# Mutating a minibinder against an Acinetobacter HicB antitoxin

The target was a type II toxin-antitoxin system HicB family antitoxin from Acinetobacter: MKETLKYKGFYGSMEFSLEDECLVGEVLFVQSKIIFIGDTIAELKQAFEEAVDSYLDHCEAKKIEPEKPLSGTFNVRISPDLHKKLSIQAFEDECTLNSCVANAIQFYLEHYKLELQRQELAHNLKTASFELTSNVVRIHELYTSSRIDSLTMVSSYGSAKPLTPSKHS

The starting design was an 84-residue minibinder: GVLIVTESQYRRYLAELRRMQEELGPEELRRGERELVAQVRREAAAQAAALAAGRDPEDPLVALAAETDEQLIKILRHQLRKAQ

The predicted pose of the binder on its target:
């Protein structure tokens, strides 16, 4: 997860440059290229604020409106399968596709941390279950390996078939 | 340090830097970089002069805040690496 700088309604990126041993950032979500640099985080933040102030002063002097933040209209490309599923859902819910998409985006933004936590937990549980199952299989194989013709039973135990791309699969 | 330019100026400066990196040896590259920085400063000064005189330059924005030549070329190099 990347952190952003915030000042007067603008957002700025922070990137480290190993080659130049400095920090470089860019004002996000605007057409103009507004780039700032500093040797420390404090200097970079100051440069970002100066960049925003300079941009706003320039706009005022030229009597132009500063570039507006994101409009709410944008283009995305999704798989035909997702497009179909979403369209069917909108039909069933008696809402527009646009409304359905907007609701999906809001749900994602409100719950993405919780979903990441669920995914991490599920991964950890799956890993723990796989390790336990593998240990049971290994113990059984050791138990039966003194009889070279009898090493086939593990798959009949049910859940021991690994589906992950391991060296054994 | 700060560099503010339009998208068209940004692309032009990066294209020139890319060409120099591809075609020039180390000494010639350093000279070319200094010349590019001088060009950026001249364009910023010309826009500032036009604004002060009440003229409306075709590109709405080139600004530098108290930057060293070293900072300016670091900005351009970083941006070129990012674009590649």

The site centered on a target strand carrying Lys33, Ile34, Ile35 and Ile37, which paired with the binder's first strand. On one side lay a target helix bearing Ser54, Tyr55, His58 and Lys62. On the other, the target's acidic Glu15, Glu19, Asp20 and Glu26 faced the binder's third helix.

All structures and binding effects here were computed predictions, not measurements. Each candidate was compared with the baseline, the best design up to that point.

## L61A

Leu61, in the binder's second strand, rested against target Tyr55 and His58. The prediction for L61A was a probable wash. Alanine only grazed target His58 and Lys62, suggesting that the leucine's packing contributed little in this pose. The baseline kept leucine.

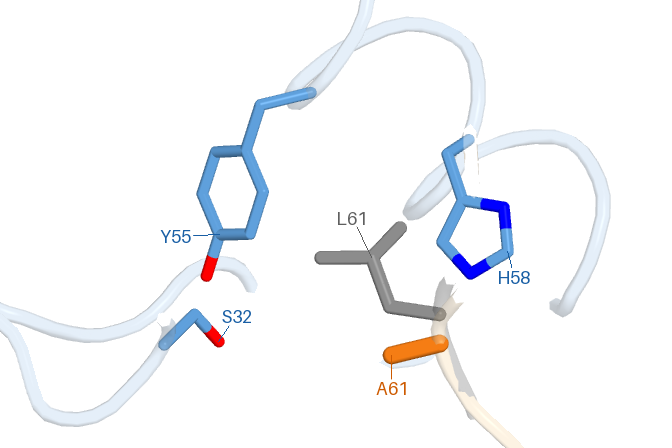
L61A near target Tyr55 and His58, with the old side chain gray, the new one orange and target residues blue. Dashes in these pictures mark polar contacts in a single prediction; only those that persist from model to model count as bonds in the text.

## Q71L

Gln71, in the binder's third helix, lay against target Ile37. With Q71L, the candidate was predicted to bind far more loosely than the baseline and was dropped. No reliable pose emerged. Leucine might seem a natural partner for isoleucine, but glutamine's shape or polar amide may have mattered more.

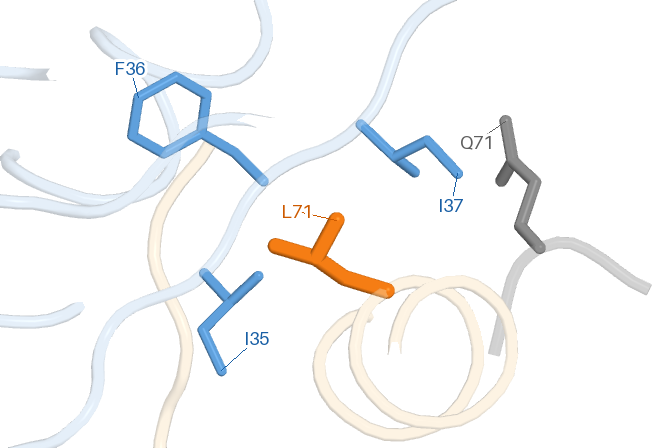
Q71L laid onto the baseline's pose, beside target Ile35, Phe36 and Ile37.

## I4V

Ile4, in the binder's first strand, nestled against target Ile34, Ser54 and Tyr55. I4V was computed to lower affinity, so isoleucine stayed. Valine retained only the Ile34 contact; one carbon smaller, it probably fell short of the target helix.

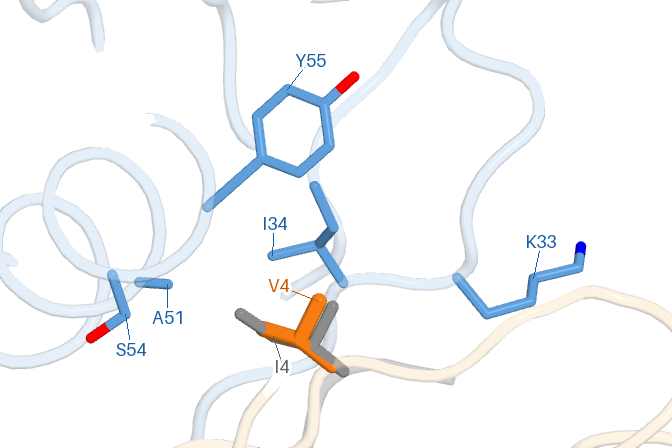
I4V among target Ile34, Ser54 and Tyr55.

## I4P

The same Ile4, bridging the target's strand and helix, next became proline. With I4P introduced, binding was expected to weaken sharply, and the mutation was discarded. The binder could not be placed with confidence. Proline lacks a backbone NH and restricts backbone geometry, so it plausibly disrupted strand pairing as well as packing.

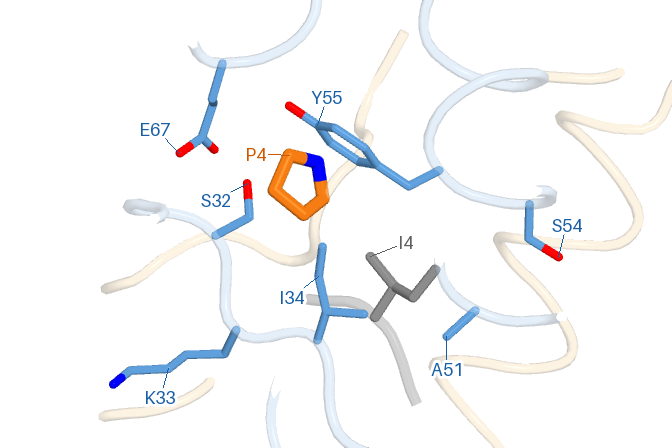
I4P laid onto the baseline's pose, near target Lys33, Ile34, Ser54 and Tyr55.

## K82M

Lys82, in the binder's third helix, packed against target Glu15 and formed salt bridges with Glu15 and Glu26. K82M was modelled as a probable impairment and set aside. Methionine merely brushed Glu15. It has similar reach but no charge, which points to the lost salt bridges as the cause.

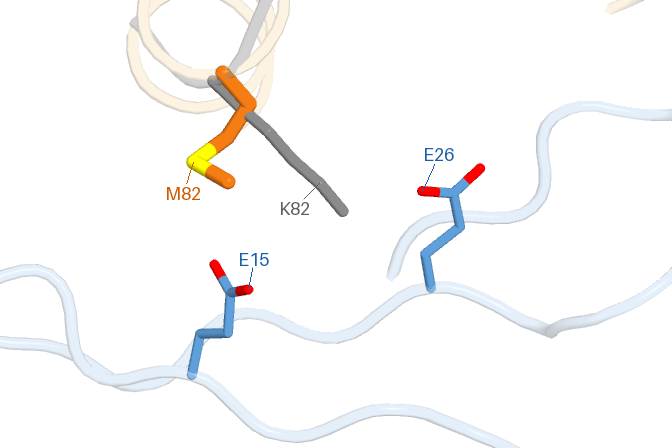
K82M facing target Glu15 and Glu26.

## E7D

Glu7, in the binder's first helix, made a salt bridge with target Lys33. The E7D candidate was predicted to bind about as tightly as the baseline, which remained in place. The shorter aspartate only skimmed target Gln31 and Lys33, and binder Leu61 lost its packing with target Tyr55. Neither lost interaction appeared essential.

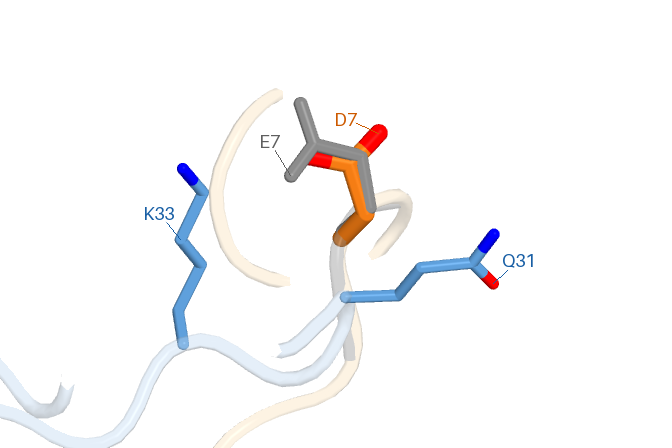
E7D near target Gln31 and Lys33.

## P57A

Pro57, in a binder loop, made only glancing contact with target Lys62. P57A was computed to roughly preserve affinity and was not adopted. Alanine gained a backbone hydrogen bond to Lys62, but a new bond may add little when it replaces bonds to water.

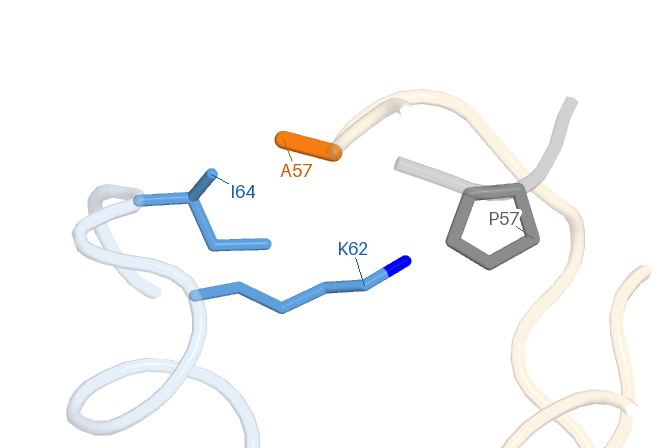
P57A near target Lys62 and Ile64, with the old binder laid onto the new pose.

## Q71W

Binder Gln71, the neighbor of target Ile37, was now replaced with tryptophan. Binding was expected to weaken greatly with Q71W, so glutamine remained. There was no trustworthy pose to inspect. The large ring may have crowded the target strand, although leucine's result suggested that bulk was not the whole problem.

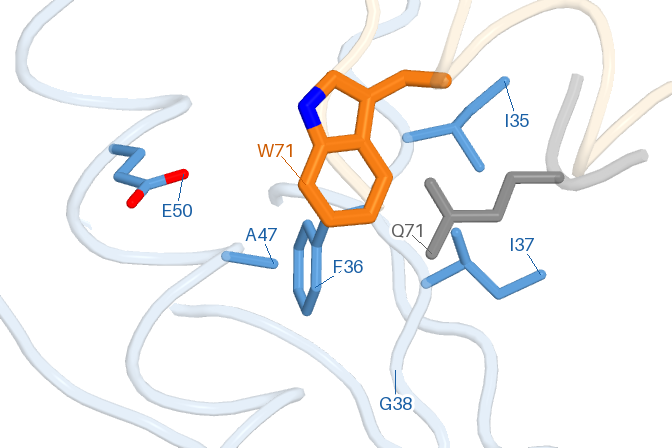
Q71W laid onto the baseline's pose, near target Phe36, Ile37 and Gly38.

## I75Y

Ile75, in the binder's third helix, sat against target Ile35 and Ile37. The computed verdict on I75Y was a probable impairment, leaving the baseline unchanged. Tyrosine kept both contacts and reached target Val24, but the pose shifted. Binder Gly1 and Leu3 lost their backbone hydrogen bonds to the target strand, binder Val2 moved from target Ala51 to Glu50 and Ser54, and binder Val62 met target Lys33. The rigid ring was perhaps too bulky for the original fit.

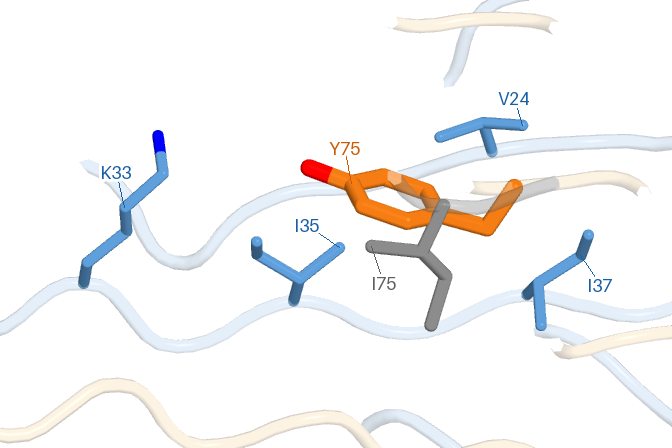
I75Y among target Val24, Ile35 and Ile37.

## K82F

Binder Lys82, the salt-bridge partner of target Glu15 and Glu26, next became phenylalanine. K82F gave a far looser predicted binder than the baseline and was rejected. The ring scarcely reached Glu15. Like methionine, it removed the positive charge, and a rigid hydrophobic group probably suited this acidic patch even less.

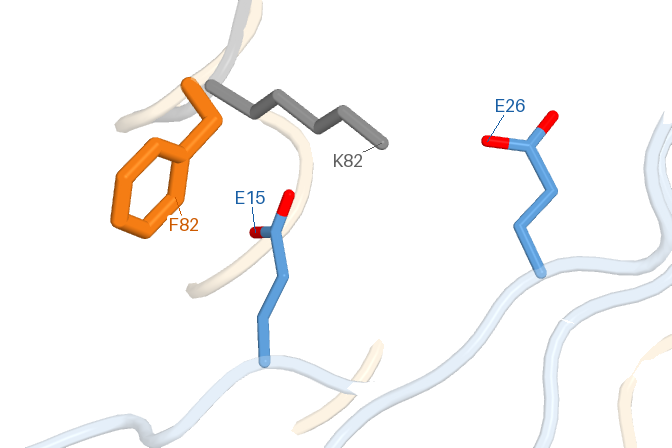
K82F beside target Glu15 and Glu26.

## P60R

Pro60, in a binder loop, made a backbone hydrogen bond to target His58. P60R was predicted to enhance affinity and became the new baseline.

Arginine itself only grazed target Gln31, but the binder repositioned. Its Val2 traded target Ala51 for Ser54, its Leu51 met target His58, and its Val62 met target Lys33. Binder Gly1 and Leu3 lost their backbone bonds to the target. Removing proline may have let the loop and second strand settle differently. However, I75Y had caused a similar rearrangement with the opposite outcome, so these contacts alone did not explain the gain.

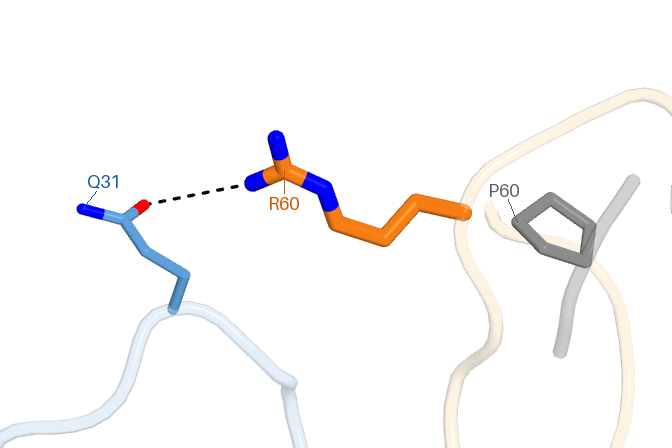
P60R near target Gln31, with the old binder laid onto the new pose.

## Q71A

In the new baseline, binder Gln71 still leaned on target Ile37. Introducing Q71A was expected to weaken binding severely, and it was not kept. Alanine hardly reached Ile37, and the pose moved again. The binder's first strand regained its original contacts, while binder Val62 and Ala63 lost packing and a backbone bond, respectively, with target Lys33. With small, medium and large replacements all faring badly, glutamine's particular shape and polarity seemed important, though its contacts did not reveal why.

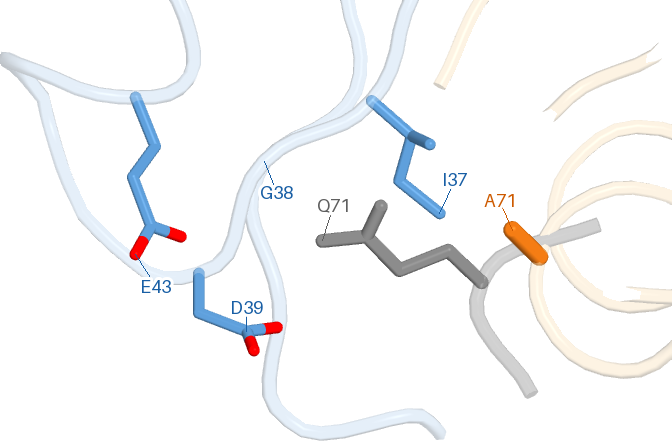
Q71A near target Ile37, Gly38, Asp39 and Glu43.

## A63F

Ala63, in the binder's second strand, formed backbone hydrogen bonds with target Lys33 and Ile35 and touched Ile34. A63F was modelled as a probable improvement and joined the baseline.

Phenylalanine kept those interactions and extended to target Ser54, Tyr55 and His58. Binder Leu61 also gained packing with target His58, as did binder Ala65 with target Ala47 and Ala51. The ring likely filled space between the target's strand and helix that a methyl group could not.

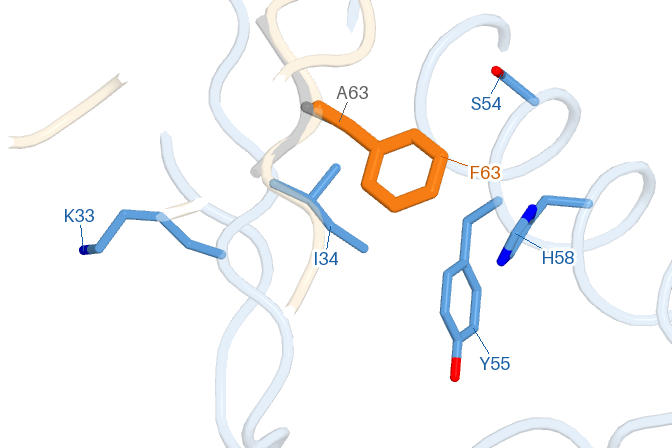
A63F among target Lys33, Ile34, Ser54, Tyr55 and His58.

## I75M

Binder Ile75, still against target Ile35 and Ile37, was changed to methionine. The I75M candidate was predicted to bind about as tightly as the baseline, so isoleucine stayed. Methionine held both contacts and added target Phe36. Binder Lys82 gained packing with target Glu15, while binder Lys74 lost it with target Ile37. A flexible hydrophobic chain apparently fitted more easily than tyrosine's ring had.

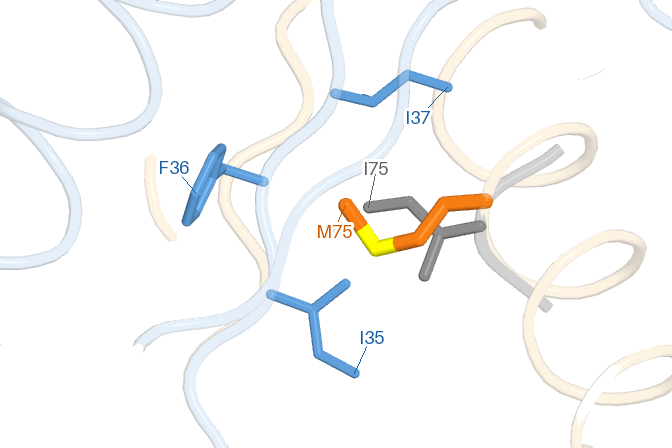
I75M beside target Ile35, Phe36 and Ile37.

## E23Q

Glu23, in the binder's first helix, had no persistent contact with the target. E23Q was computed to leave affinity about the same and was not carried forward. Glutamine found no lasting partner either, so the charge probably lay too far from the interface to matter.

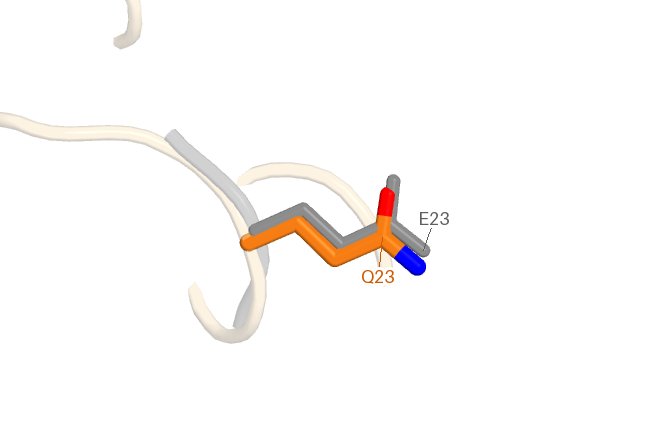
E23Q, with no target residue close enough to be drawn.

## What this target wants from a binder

The best design combined P60R and A63F, had a confidently modelled interface, and was predicted to bind far better than the start: GVLIVTESQYRRYLAELRRMQEELGPEELRRGERELVAQVRREAAAQAAALAAGRDPEDRLVFLAAETDEQLIKILRHQLRKAQ

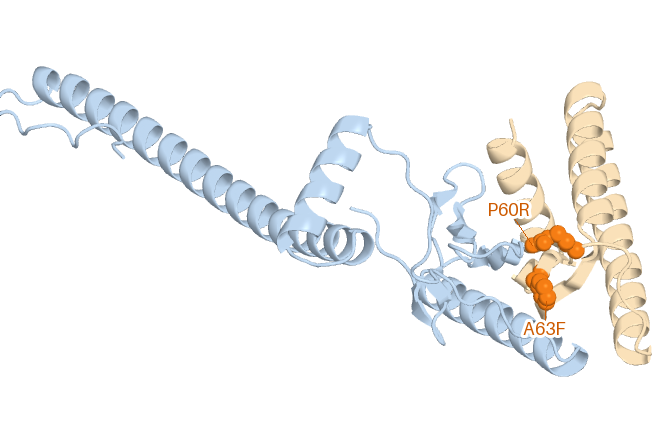
The final complex, with the target pale blue, the binder pale orange and the side chains from P60R and A63F as orange spheres.

The predictions favored a binder strand paired with the target's Lys33 to Ile37 stretch, ultimately through the backbones of binder Phe63 and Ala65. They rewarded an aromatic side chain at binder position 63 that reached the target helix, and preferred arginine to proline at 60 for less certain reasons. In the starting pose, binder position 4 did better with isoleucine than with the shorter valine or strand-breaking proline.

Along the binder's third helix, the predictions favored glutamine at 71, a nonaromatic hydrophobic residue such as isoleucine or methionine at 75, and a positive charge at 82 facing target Glu15 and Glu26. Binder Arg77 and Arg81 also paired with the acidic patch, though neither was varied. The changes to avoid were hydrophobic replacements at 71 or 82 and a bulky ring at 75.